# A nanobody against a predicted acetyltransferase

## The starting design

The starting design was a 125-residue nanobody set against a predicted acetyltransferase from Pseudomonadota. All structures, and every swap's effect on binding, were computed rather than measured.

Target sequence: MLIAKLAKEHDKSGFDCENEALNRFIRQQASQLLKRHETVIYGAIDNNRLAGFYTLSACQIMQSDDTELLKRQSPHSPIGCVLLGRLAVDKAYKGRRLGADLLLHAMQTAKKLSQMMGLAFVIVDAKDDTAKAFYERFGFVELSQHPLRLCYAIKDIPNF

Starting nanobody: QVQLQESGGGLVQAGGSLRLSCAASGGTSDLIVMGWFRQAPGKEREFVAASGLSGRFTYYADSVRGRFTISRDNAKNTVYLEMNSLKPEDTAVYYCAASKRLPRTFTDPSLYKFWGQGTQVTVSS

Numbering runs sequentially along each chain, without an antibody scheme.

All three binding loops met the target. In CDR1, I32 lay against target R137 and F138. In CDR2, L53, S54 and F57 followed the target's surface from R97 along the helix bearing A100 to Q108. In CDR3, L102 sat among target L104, M107, F138, P158 and F160, while R104 and F106 met the target's C-terminal stretch.

## Step 1: D30Y

This CDR1 swap was predicted to diminish binding. D30 had made a backbone hydrogen bond to target R137. The tyrosine variant could not be placed reliably, so its contacts offered no explanation, and the starting design remained the current lead.

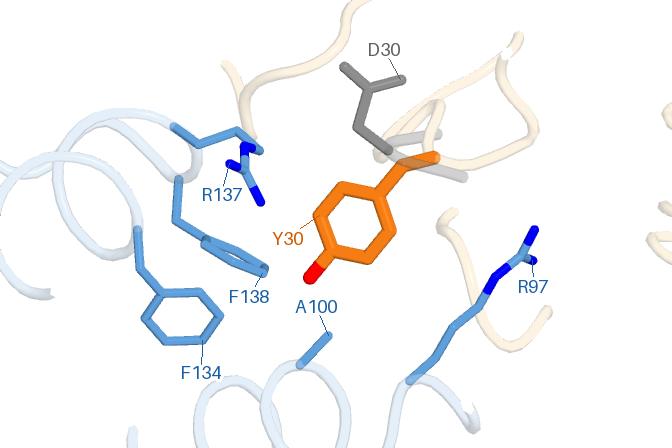
D30Y, with the old side chain in gray, the new one in orange, and target residues including R97, A100 and R137 in blue. Each close-up shows one of several predicted models, with close polar atoms joined by dashes; the discussion ignores those that don't recur across predictions.

## Step 2: L31Y and L102V

Together, these swaps were predicted to diminish binding greatly. Binder L31 had no stable target contact, whereas L102 occupied the hydrophobic patch around target F138 and shared a backbone hydrogen bond with target R137. No dependable pose emerged. The shorter valine may have underfilled the patch, but neither swap was tested alone.

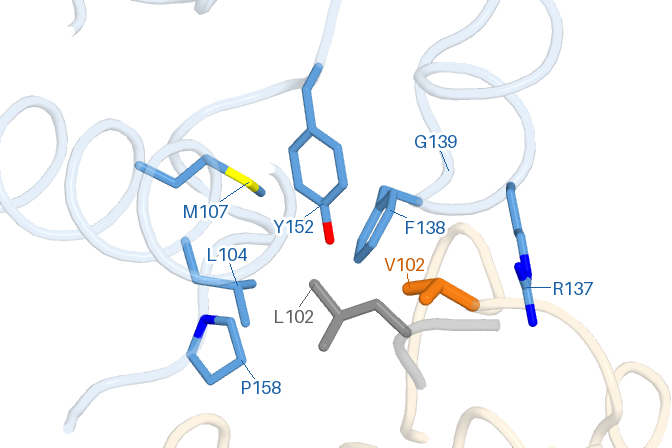
L102V among target residues including L104, M107, F138 and P158.

## Step 3: F57Y

Adding a hydroxyl to this CDR2 ring diminished predicted binding. F57 had rested against target L104, H105, Q108 and F160. The variant's placement was uncertain, but a hydroxyl might be costly to bury in this partly nonpolar site.

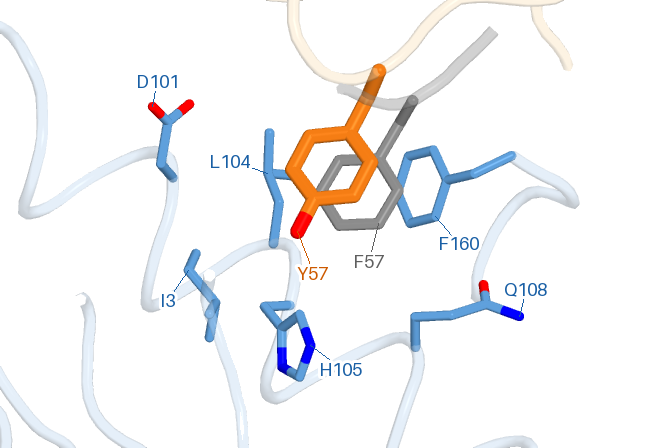
F57Y near target I3, D101, L104, H105, Q108 and F160.

## Step 4: F57I

Isoleucine at the same position was also predicted to diminish binding, and gave no trustworthy pose. A branched aliphatic side chain probably could not reproduce the ring's broad contact with the target helix and F160.

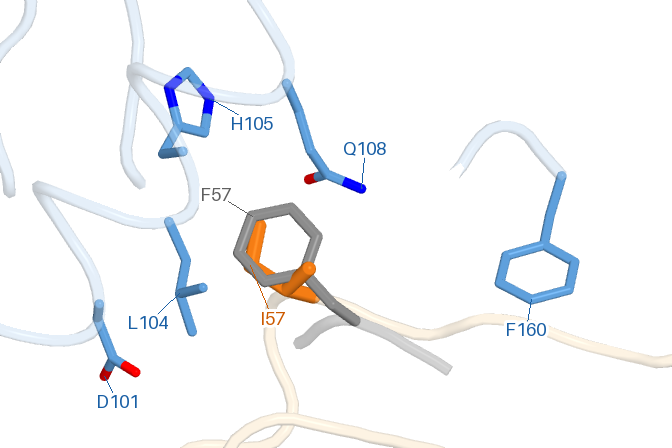
F57I beside target D101, L104, H105, Q108 and F160.

## Step 5: F106L

This CDR3 swap was predicted to boost binding, and the variant became the current lead. Leucine lay against target P158 and F160 just as phenylalanine had, so an aromatic ring seemed unnecessary here. The contacts did not explain the gain, particularly as binder L102 lost touch with target M107.

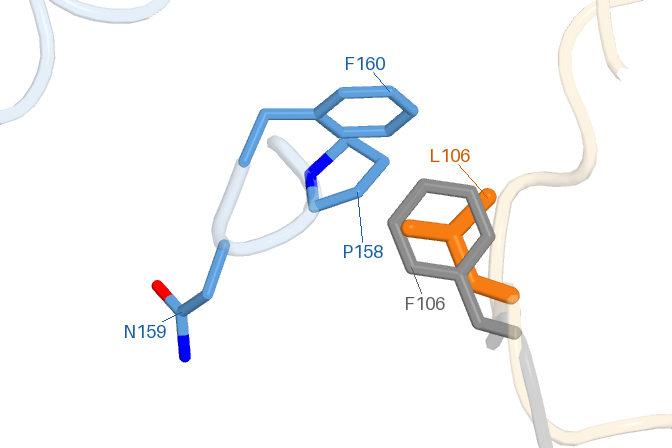
F106L beside target P158, N159 and F160.

## Step 6: L53V

Shortening this CDR2 side chain greatly boosted predicted binding, and V53 joined L106 in the current lead. Leucine had leaned on target R97, whereas valine sat against A100 and D101 in the target helix.

Elsewhere, binder Y59 shifted from target N159 to F160, binder K100 gained a backbone hydrogen bond to target R137, and binder L102 recovered target M107. Binder F57 lost a contact with target D101. The compact valine may have let the loops settle more snugly.

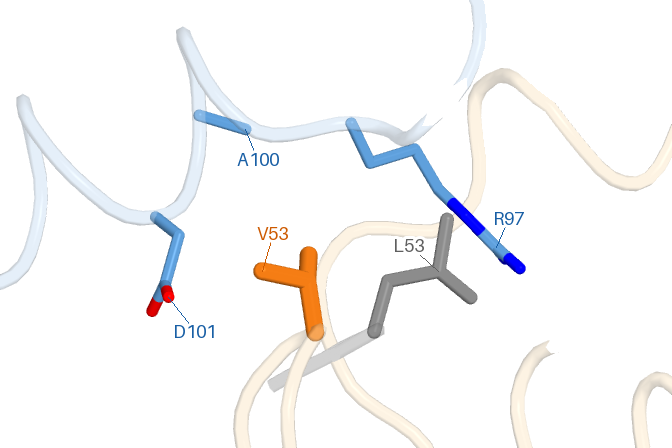
L53V beside target R97, A100 and D101.

## Step 7: I32D and V53Y

This pair was predicted to diminish binding sharply. I32 had covered target R137 and F138, and V53 had fitted against the target helix. The variant had no reliable pose. A carboxylate beside the target's aromatic ring, a bulky tyrosine against its helix, or both could have been responsible.

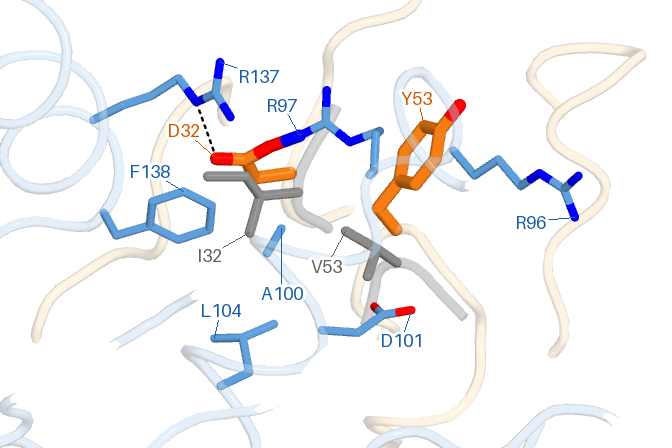
I32D and V53Y with target residues including A100, D101, R137 and F138.

## Step 8: R104K

Predicted binding was essentially unchanged by this CDR3 swap, so the current lead kept arginine. Lysine preserved both the packing and the salt bridge with target D156, suggesting that either long, positive side chain would serve. Binder V53 and N74 gained contacts with target R97, while binder K100 lost its hydrogen bond to target R137.

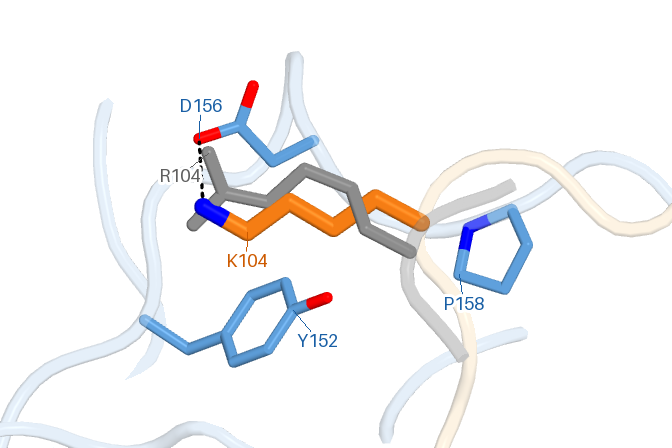
R104K near target Y152, D156 and P158.

## Step 9: F57L

Replacing the ring with leucine was predicted to diminish binding greatly. Leucine still met target L104, Q108 and F160 but no longer reached H105, and new packing between binder S54 and target D101 did not compensate. Together with the tyrosine and isoleucine results, this suggested that the site preferred a flat, wholly nonpolar ring.

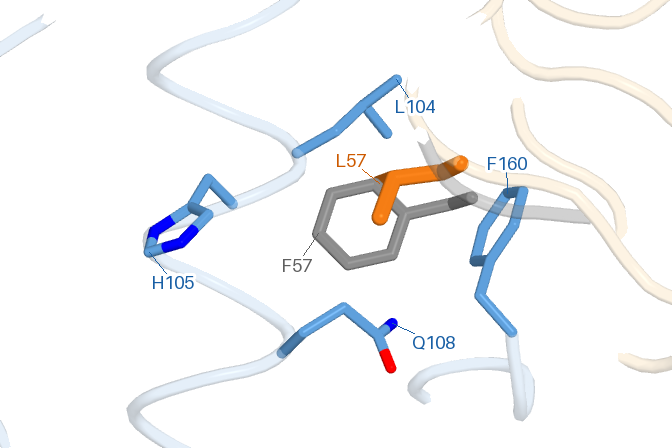
F57L beside target L104, H105, Q108 and F160.

## Step 10: D30N and S54G

These two swaps strongly diminished predicted binding. N30 retained the backbone hydrogen bond to target R137, but glycine lost the serine's hydrogen bond to target D101. Binder V53 also came away from target A100 and D101, and binder R56 lost its salt bridge to D101. The losses clustered in CDR2, although this step alone could not apportion the effect.

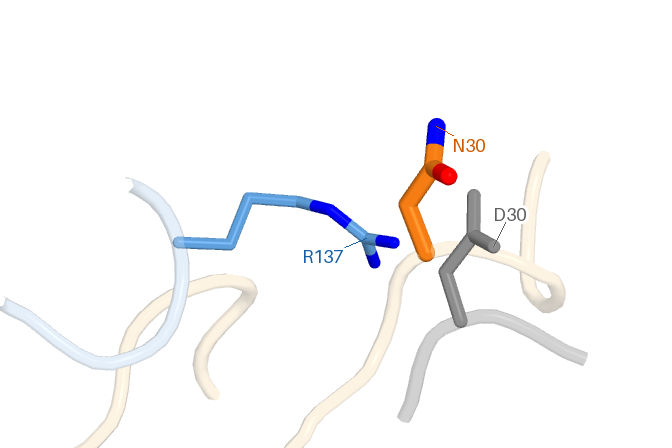
D30N beside target R137.

## Step 11: L106V

Valine at this CDR3 position was predicted to diminish binding severely. Leucine had pressed against target P158 and F160, while valine only grazed F160. CDR2 contacts shifted too, and binder K100 lost its bond to target R137. Although leucine had improved on the larger phenylalanine, valine was apparently too short to span the site.

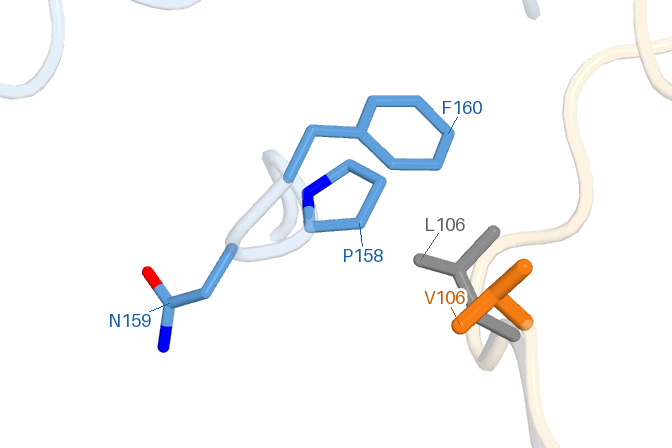
L106V near target P158, N159 and F160.

## Step 12: S54G

On its own, this swap was predicted to diminish binding. Glycine merely brushed target R97 and D101, and the serine's hydrogen bond disappeared, again along with binder V53's helix packing and binder R56's salt bridge. New contacts from binder L31, V53 and F57 did not offset this.

Serine therefore seemed to hold CDR2 in place around target D101. The loss was smaller than in step 10, suggesting that D30N had added a cost that the contacts did not reveal.

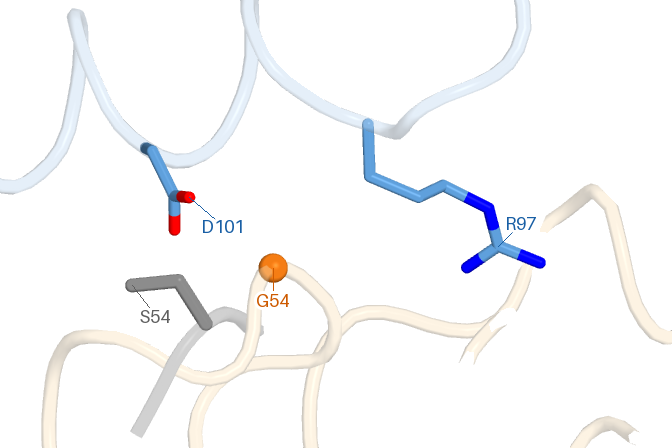
S54G beside target R97 and D101.

## Step 13: R104N

A shorter, neutral side chain here diminished predicted binding. Arginine had formed a salt bridge with target D156, whereas asparagine only skimmed target Y152, D156 and P158. Since lysine had been tolerated, the likely requirement was positive charge with enough reach.

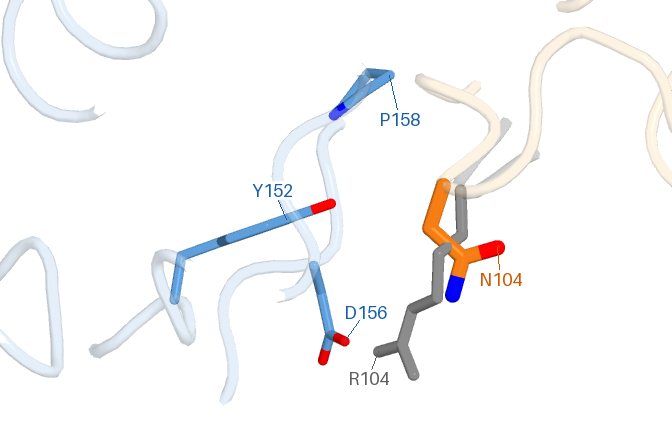
R104N near target Y152, D156 and P158.

## Step 14: I32D and L102I

This combination was predicted to diminish binding greatly, and no convincing pose was found. Both original side chains had lain against target F138. Aspartate brought charge to that nonpolar surface, and isoleucine moved the side-chain branch closer to the backbone. Either might have disturbed the fit.

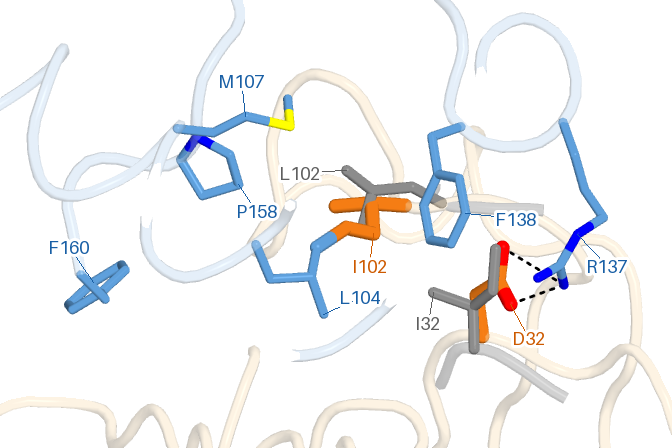
L102I and I32D with target L104, M107, R137, F138, P158 and F160.

## Step 15: L102G

Removing this CDR3 side chain drastically diminished predicted binding. Leucine had contacted target L104, M107, F138, P158 and F160, and without it the nanobody could not be positioned with confidence. This single swap supported the view that binder L102 was a hydrophobic anchor, though glycine's flexibility may also have contributed.

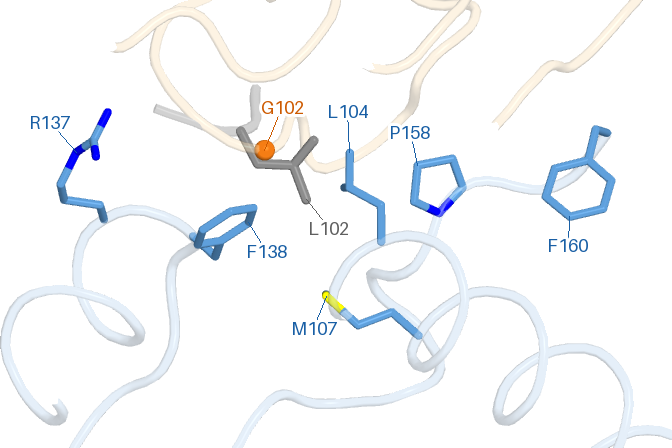
L102G among target L104, M107, R137, F138, P158 and F160.

## Step 16: K100R

This CDR3 swap was predicted to leave binding about the same and was not carried forward. Both residues made a backbone hydrogen bond to target R137, which may explain why the exchange mattered little. Binder S29 gained a backbone hydrogen bond to target R97 without evident benefit.

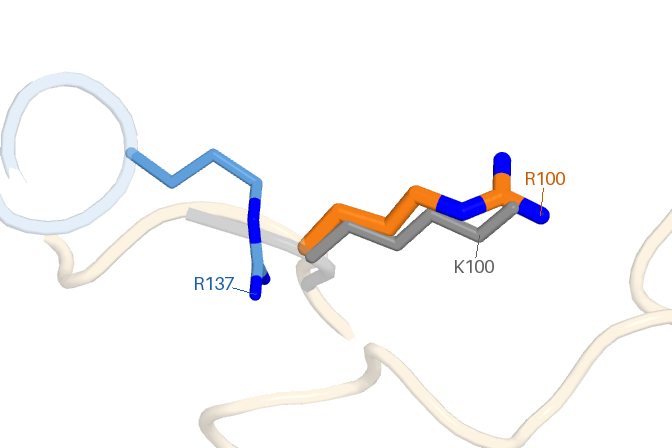
K100R beside target R137.

## Step 17: I32L

Predicted binding held roughly steady with leucine, and the current lead kept I32. Leucine maintained contact with target F138 but not R137. Binder L102 lost its backbone bond to target R137, while binder V53 picked up target R97. Nonpolar cover of the target's F138 seemed more important than the exact branching.

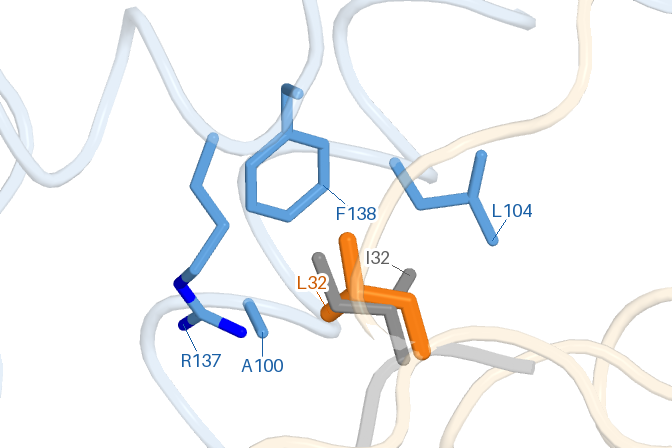
I32L near target A100, L104, R137 and F138.

## Step 18: D30Y and L31F

These neighboring CDR1 swaps were predicted to boost binding, and both entered the current lead. Y30 kept the backbone hydrogen bond to target R137 and added packing against target R97, A100 and R137, plausibly because a ring can lie along arginine side chains. L31 had scarcely reached target R97, and F31 made no lasting contact. Binder framework residue N74 gained packing and a hydrogen bond with target R97, while binder T28 lost its backbone bond to that residue.

D30Y alone had diminished predicted binding in the starting design. The difference could have come from F31, from the earlier L53V and F106L swaps, or from their combination, so the credit belonged to the pair in this setting.

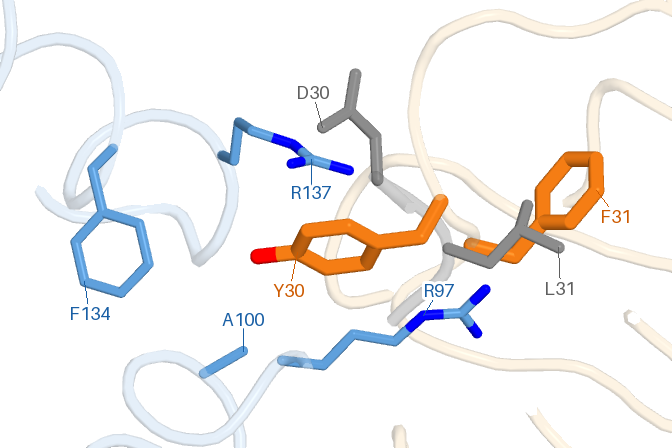
D30Y and L31F with target R97, A100, F134 and R137.

## The final design

The best design carried D30Y, L31F, L53V and F106L, and was predicted to bind far better than the start.

Final nanobody: QVQLQESGGGLVQAGGSLRLSCAASGGTSYFIVMGWFRQAPGKEREFVAASGVSGRFTYYADSVRGRFTISRDNAKNTVYLEMNSLKPEDTAVYYCAASKRLPRTLTDPSLYKFWGQGTQVTVSS

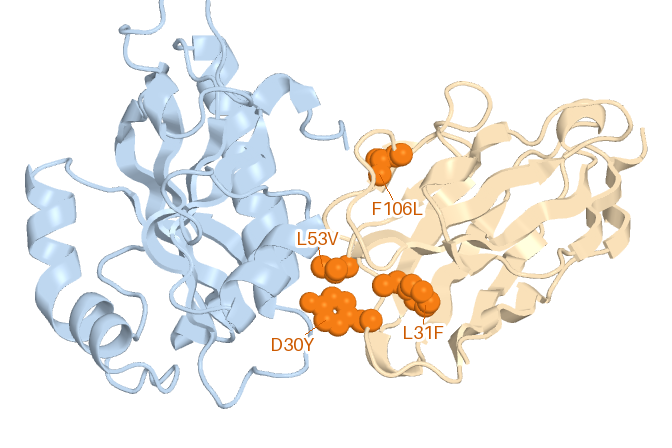
The whole final complex, with the target in pale blue, the binder in pale orange and the side chains that differ from the start as orange spheres.

## What this target wants from a binder

The predictions favored a closely fitted hydrophobic center. On the binder, this meant leucine at 102 for the patch around target F138, phenylalanine at 57 to reach target H105 and F160, and isoleucine or leucine at 32. Compact valine at 53 suited the target helix, and leucine at 106 suited target P158 and F160.

Around that center, they favored serine at 54 and the R56 salt bridge for target D101, and arginine or lysine at binder position 104 for target D156. Tyrosine at 30 was favored only alongside F31, in a binder already carrying V53 and L106.

The predictions argued against glycine at binder positions 54 or 102, valine at 106, asparagine at 104, and tyrosine, isoleucine or leucine at 57. Designs with aspartate at 32, tyrosine at 53, or valine or isoleucine at 102 also fared much worse, but those swaps appeared only in pairs, so their individual costs remained uncertain.